Client: My target is a phage tail terminator family protein from the Bacillus cereus group, possibly just one domain of it. The binder is a nanobody, numbered sequentially along the chain.

Target: MNTNYETENVMQTYEDALVAKLLEIFPTYDIFTAVSGQQLTDNCLVVDIRLSNLQRESESVQRRTIMTDIGVMSTEGEYAVENKLMSITHLSFGNITKVIKSARFNKVDGLYHLTFSIYLTEIL

Starting nanobody: QVQLVESGGGLVQAGGSLRLSCAASGFTFSVWRMEWYRQAPGKEREGVAYISQPGHGTRYADSVKGRFTISRDNAKNTVYLQMNSLKPEDTAVYYCNVNRSRYLGRGRNYWGQGTQVTVSA

In silico complex, binder last:
Amino acid sequence: MNTNYETENVMQTYEDALVAKLLEIFPTYDIFTAVSGQQLTDNCLVVDIRLSNLQRESESVQRRTIMTDIGVMSTEGEYAVENKLMSITHLSFGNITKVIKSARFNKVDGLYHLTFSIYLTEIL
Amino acid sequence: QVQLVESGGGLVQAGGSLRLSCAASGFTFSVWRMEWYRQAPGKEREGVAYISQPGHGTRYADSVKGRFTISRDNAKNTVYLQMNSLKPEDTAVYYCNVNRSRYLGRGRNYWGQGTQVTVSA
Repeated sequence: MNTNYETENVMQTYEDALVAKLLEIFPTYDIFTAVSGQQLTDNCLVVDIRLSNLQRESESVQRRTIMTDIGVMSTEGEYAVENKLMSITHLSFGNITKVIKSARFNKVDGLYHLTFSIYLTEIL
Repeated sequence: QVQLVESGGGLVQAGGSLRLSCAASGFTFSVWRMEWYRQAPGKEREGVAYISQPGHGTRYADSVKGRFTISRDNAKNTVYLQMNSLKPEDTAVYYCNVNRSRYLGRGRNYWGQGTQVTVSA
């Protein structure tokens, strides 16, 4: 689904802010935000960001959901990675600040993952 | 608006050195990986060097390993390519690149105008 320029700008601002936060937490890690021909490193993050379709909540309110999955390949132990990832309690991007309430930490196939959703609400 | 402006190209004898610079603006430079590419006449554009966001993860095309060094200065929003032991085969237009990631199935590559490097025998 194509996005208009305003949604595209918000998503780019979100991605920039998320990557900046991750570099604060993992200052020596490479961060990949798309699958490419590049080989992943021993200490890296793979970030997947998706934007939901527009959902009407009422006659005057609509919403999109930003779904975020942060994959971590790390030589550090599971608890150290978990503590670092769970330190992400909020994100500020543009004029928007969101609290991250329902983050989930999982280990899948040797990779650690943090997943969460952020809601963008628009009043019509 | 994302802008990338390369400079430092020129004519140099084989065995010589050049240092290319790429000044970046319009995005948060420090959070993105940066790359150098080159395009020789009649050939496709090819990757030359890559540098990670913090600046210590680097990779090079096999043809330039040991001769070229990529670096960045996040305070100046600038990425550099030090080119030593230049060969006529290095003759090309050199481009700075940032690929700001894809979402909803679209990717954005941003390119500078390029700077010509010519290495004479």

Where does it sit?

Consultant: Against a helical stretch running from target Thr7 to Leu23, and the neighboring strands and loops. Every structure and effect I describe is computed, not measured.

Client: Binder Leu104, in CDR3, only grazes target Leu51. Does L104M make the binder stickier?

Consultant: No, it is predicted to be about equally sticky. Methionine brushes target Ile49 instead, apparently trading one marginal hydrophobic contact for another. The parent, meaning the best design so far, stays.

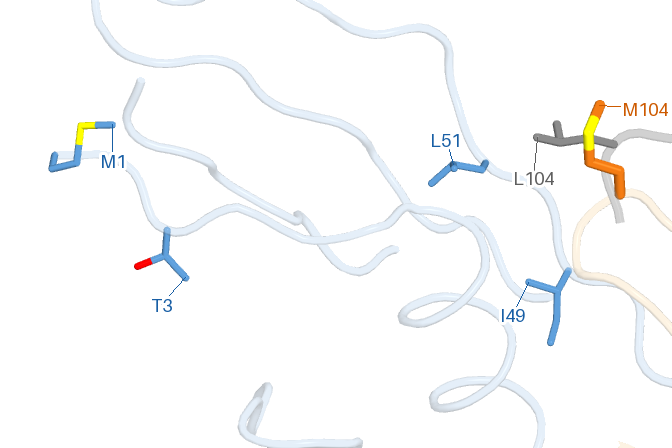
L104M near target Ile49 and Leu51, with the old side chain gray, the new one orange and target residues blue. Dashes in these pictures mark polar contacts in a single prediction; the text follows the consensus of the predictions, so the two can differ.

Client: Pro54, in CDR2, rests on target Thr28. Is P54F a stronger binder, a weaker one, or no change?

Consultant: A weaker binder, by prediction. The model cannot place it reliably, so there are no new contacts to read. The aromatic ring may be too bulky here.

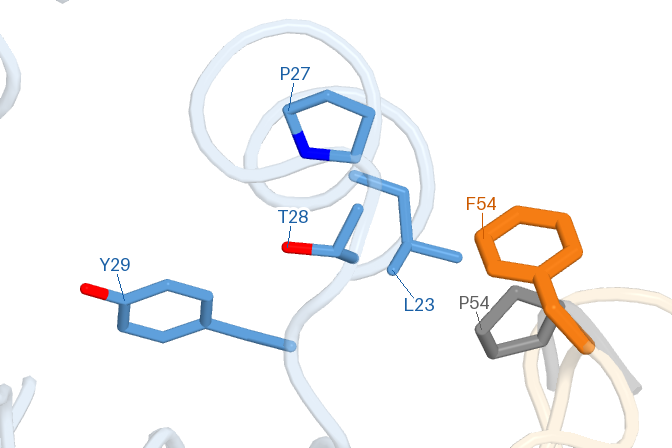
P54F with target Leu23, Pro27, Thr28 and Tyr29.

Client: Binder Thr28 grazes target Asp16, and Ser52 hydrogen-bonds to Asp30. Tyr103 bonds to the Glu8 backbone and lies against Glu8 and Met11, while Arg106 forms a salt bridge with Glu8. Is the interaction reinforced by T28P+S52A+Y103L+R106I?

Consultant: No, it is predicted to be undermined, and the placement is uncertain. Several polar contacts are given up together, so no single substitution can take the blame.

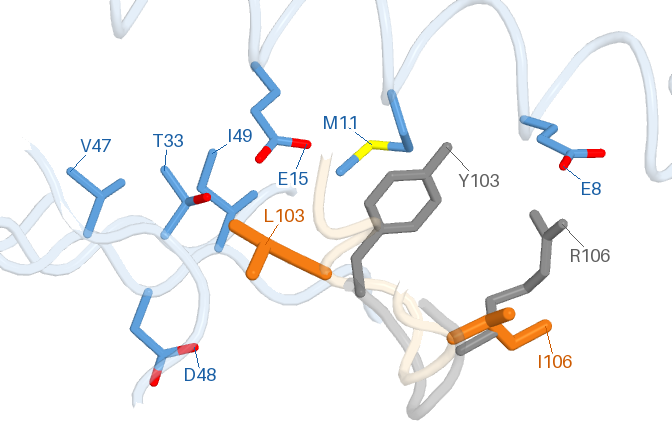
Y103L and R106I with target Glu8, Met11, Glu15 and Ile49.

Client: Ser101, in CDR3, hydrogen-bonds to target Glu15 and Thr33. How does S101G alter the interaction?

Consultant: The modelled interaction is enhanced. Gly101 bonds to Glu15 through its backbone, and glycine's flexibility may let the loop settle more comfortably. This becomes the parent.

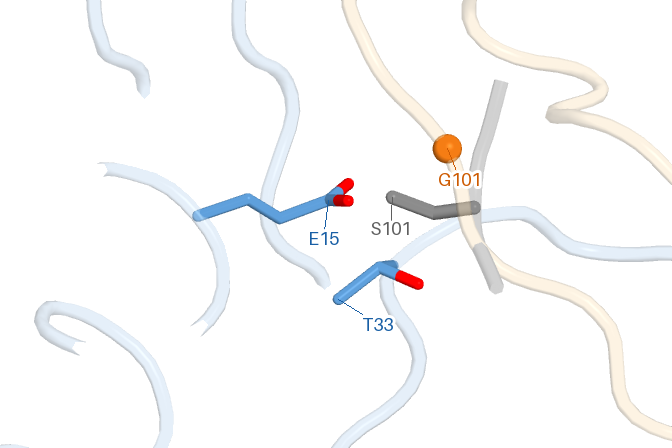
S101G with target Glu15 and Thr33.

Client: Tyr103 now leans on target Met11. Does Y103L bind more tightly than the parent?

Consultant: No, predicted binding is far weaker, with no dependable arrangement. In this loop, leucine may fail to replace the ring's broad packing surface.

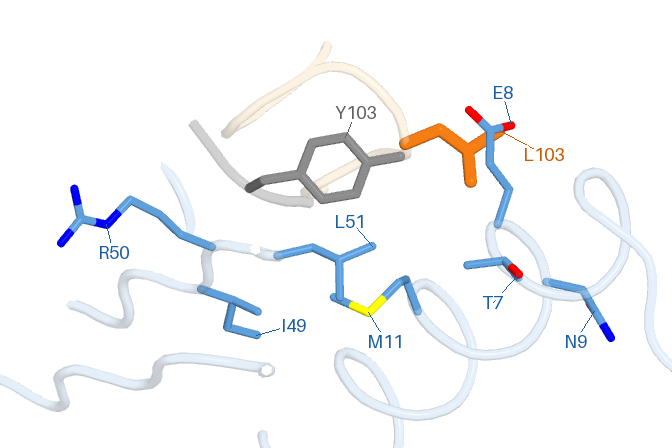
Y103L laid onto the earlier design's pose, with target Glu8, Met11, Ile49 and Leu51.

Client: At that same contact with Met11, will Y103N let the binder engage more strongly?

Consultant: No, less strongly, the prediction says, and again the position is unresolved. A small polar amide is probably a poor partner for methionine.

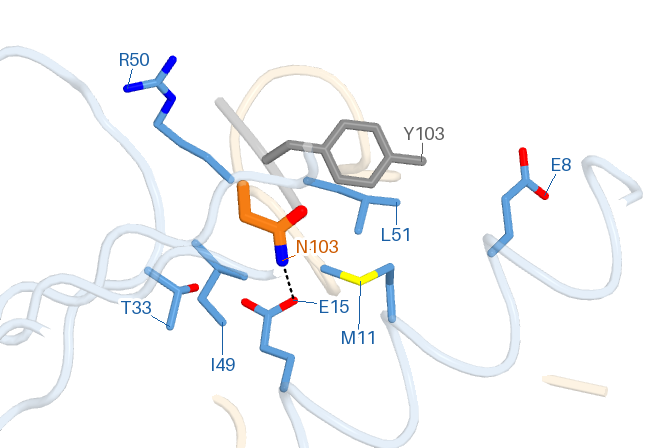
Y103N with target Met11, Glu15 and Ile49.

Client: Binder Ser30 skims target Leu23, and Arg102 skims Glu15. Ser52 bonds to Asp30, and Tyr103 rests on Met11. Does S30M+S52N+R102F+Y103S make it stickier?

Consultant: No, it is expected to be less sticky. Losing the hydrogen bond or the tyrosine packing could matter, but without a trustworthy complex I cannot separate the effects.

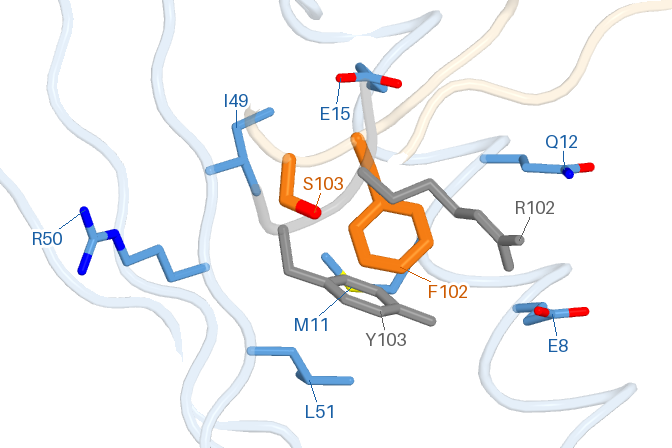
Y103S and R102F with target Glu8, Met11, Gln12 and Glu15.

Client: Take CDR2's Ser52 by itself, with its hydrogen bond to target Asp30. Is S52A stronger, weaker or no change?

Consultant: A much weaker binder is predicted, with no settled placement. Alanine lacks only the hydroxyl, which suggests that its bond to the carboxylate helps anchor CDR2.

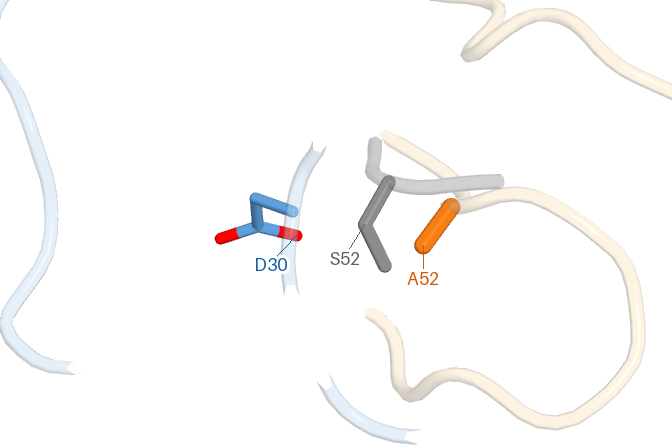
S52A with target Asp30.

Client: In this parent, Arg106 makes only glancing contact with target Ala34. Is the interaction reinforced by R106T?

Consultant: No, the model has it undermined. Thr106 keeps no lasting contact, and the binder shifts. Tyr103 leaves target Met11 for Glu15, Val19 and the Ile31 backbone, while binder Gln53 loses its bond to that backbone. The rearrangement may be the cost, though the contacts don't explain what triggers it.

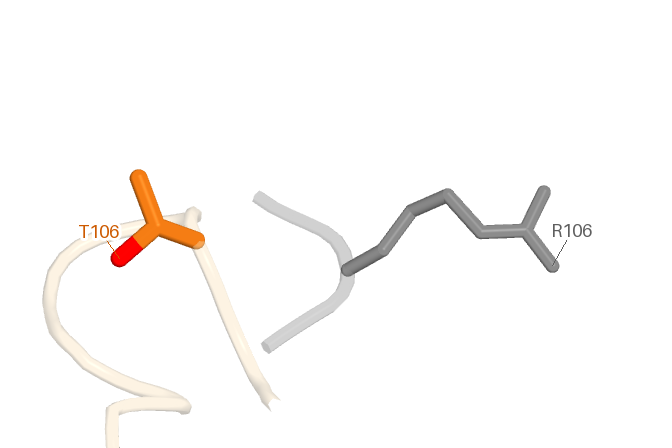
R106T with the old binder laid onto the new pose and no target residue close enough to draw.

Client: Arg102, in CDR3, just brushes target Glu15. How does R102N alter the interaction?

Consultant: It is greatly enhanced in the prediction. Asn102 bonds to Glu15 through its backbone, and both hydrogen-bonds to and sits against Thr33. The short amide seems to fit where the long arginine achieved little, despite the nearby negative charge. This is the new parent, carrying S101G+R102N.

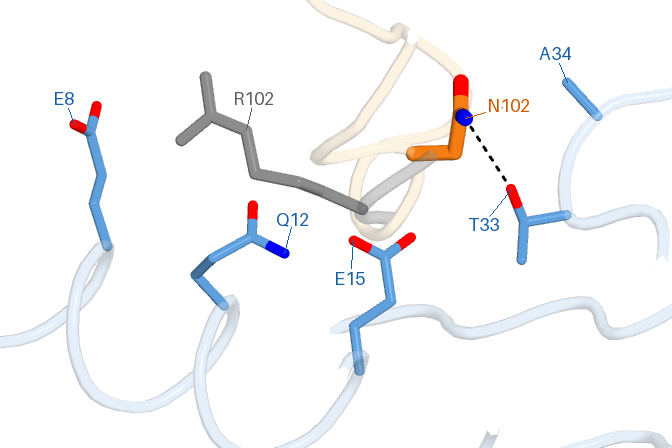
R102N with target Gln12, Glu15, Thr33 and Ala34.

Client: Binder Tyr50 lies against target Phe32, and Pro54 against Thr28. Tyr103 now covers Met11, Gln12 and Ile49, while Leu104 grazes Ile49 and Leu51. Does Y50F+P54A+Y103S+L104F bind more tightly than the parent?

Consultant: No, computed binding is far weaker. Phe104 nestles against target Met11, Ile49, Arg50 and Leu51, and Ser103 bonds to Glu15. But Phe50 has no consistent partner, and Ala54 only skims Pro27. Binder Arg59 also loses its packing on Gln39, and Asn102 its packing on Thr33. These scattered losses probably outweigh the local gains.

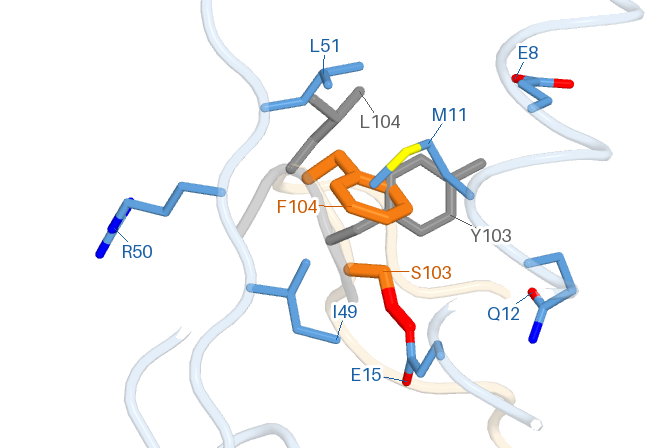
Y103S and L104F with target Met11, Glu15, Ile49 and Leu51.

Client: With Tyr103 spread over target Met11, Gln12 and Ile49, will Y103L let this parent engage more strongly?

Consultant: No, it is modelled to engage far less strongly. Leucine keeps Met11 and Ile49 but loses Gln12. Binder Gln53 and Arg59 also stop packing against Ile31 and Gln39. With these neighbors, the smaller side chain seems to loosen the wider interface.

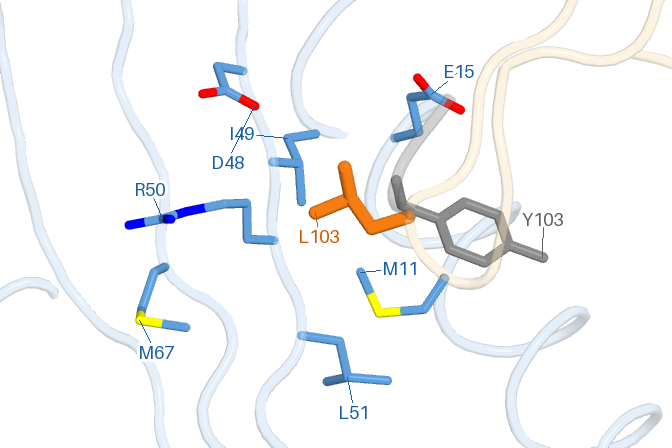
Y103L with target Met11, Glu15, Ile49 and Leu51.

Client: Arg100, in CDR3, lies along target Gln12 and forms a salt bridge with Asp16. Does R100L make the binder stickier?

Consultant: No, far less sticky is the prediction. Leucine hardly reaches Gln12 and cannot pair with Asp16. Binder Thr28 picks up a hydrogen bond to Asp16, and His56 replaces Pro54 against target Thr28, but neither appears to make up for the lost charge pair.

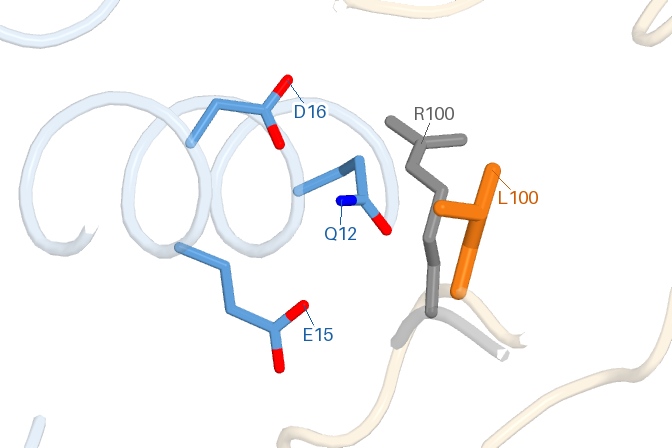
R100L with target Gln12, Glu15 and Asp16.

Client: Ser52 now both bonds to and presses against target Asp30. On this parent, is S52A stronger, weaker or no change?

Consultant: Predicted to be much weaker. Alanine retains just a faint touch on Asp30. Binder Gln53 loses its hold on Ile31, and Pro54 leaves target Thr28, although the binder's own Thr28 gains contacts with Asp16. I infer that the hydroxyl positions the surrounding loop.

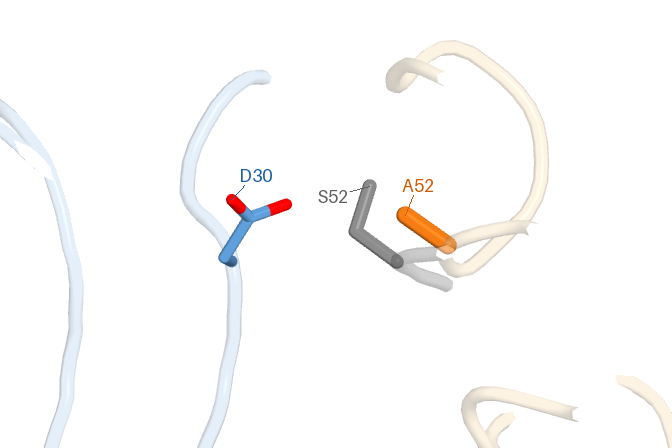
S52A beside target Asp30.

Client: Pro54 rests on target Thr28, and Tyr103 on Met11, Gln12 and Ile49. Leu104 skims Ile49 and Leu51, and Arg106 has no stable partner. Is the interaction reinforced by P54L+Y103L+L104I+R106I?

Consultant: Yes, it is predicted to be reinforced, and all four are kept. Leu54 settles against target Leu23 and Pro27. Leu103 covers Met11, Gln12, Glu15 and Ile49, Ile104 meets Glu8, Met11 and Leu51, and Ile106 rests on Glu8.

Gly101 and Asn102 lose their backbone bonds to Glu15. Arg100 leaves Gln12 but gains a backbone bond to Thr33, binder Thr28 bonds to Asp16, and His56 meets target Thr28. Since Y103L alone fares so badly, the aliphatic side chains may work as a group, and none can be credited individually.

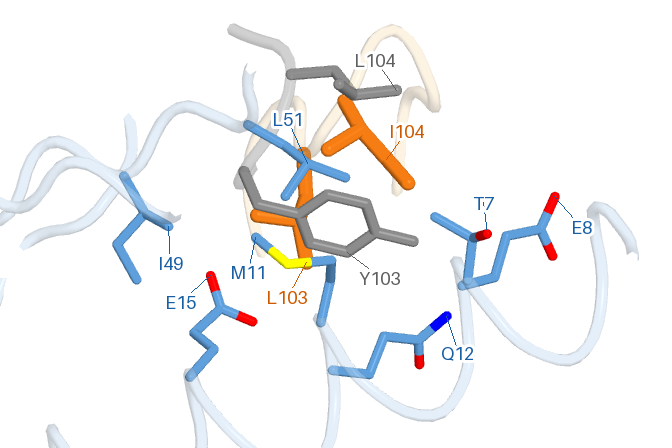
Y103L and L104I with target Glu8, Met11, Gln12, Glu15, Ile49 and Leu51.

Client: Which design is best overall?

Consultant: That one, carrying P54L+S101G+R102N+Y103L+L104I+R106I. Its interface is confidently modelled, and its predicted binding is far better than the start's.

Final nanobody: QVQLVESGGGLVQAGGSLRLSCAASGFTFSVWRMEWYRQAPGKEREGVAYISQLGHGTRYADSVKGRFTISRDNAKNTVYLQMNSLKPEDTAVYYCNVNRGNLIGIGRNYWGQGTQVTVSA

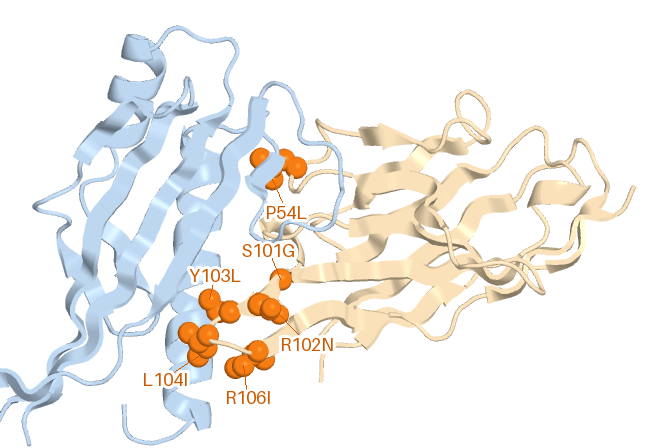
The final complex, with the target pale blue, the binder pale orange and side chains that differ from the start as orange spheres.

Client: So what does this target want from a binder?

Consultant: The predictions favor polar anchors beside well-fitted hydrophobic packing. The clearest anchors are binder Ser52, whose hydroxyl faces target Asp30, and Arg100, whose positive charge pairs with Asp16. Glycine at 101 and asparagine at 102 are favored near Glu15 and Thr33, though their early contacts do not all persist.

The target patch of Met11, Ile49 and Leu51 favors hydrophobic cover from binder positions 103 and 104. Tyrosine works at 103, while leucine succeeds only together with Leu54, Ile104 and Ile106.

The final model also has binder Val31 and Trp32 on the helix, Gln53 on Leu23 and Ile31, Arg33 on Phe32, Glu35 bonded to Gln38, Arg59 to Gln39, and Arg108 paired with Glu15. None of those is tested by substitution.

The predictions argue against stripping either anchor, against phenylalanine at 54 or threonine at 106, and against small polar residues or a lone switch to leucine at 103.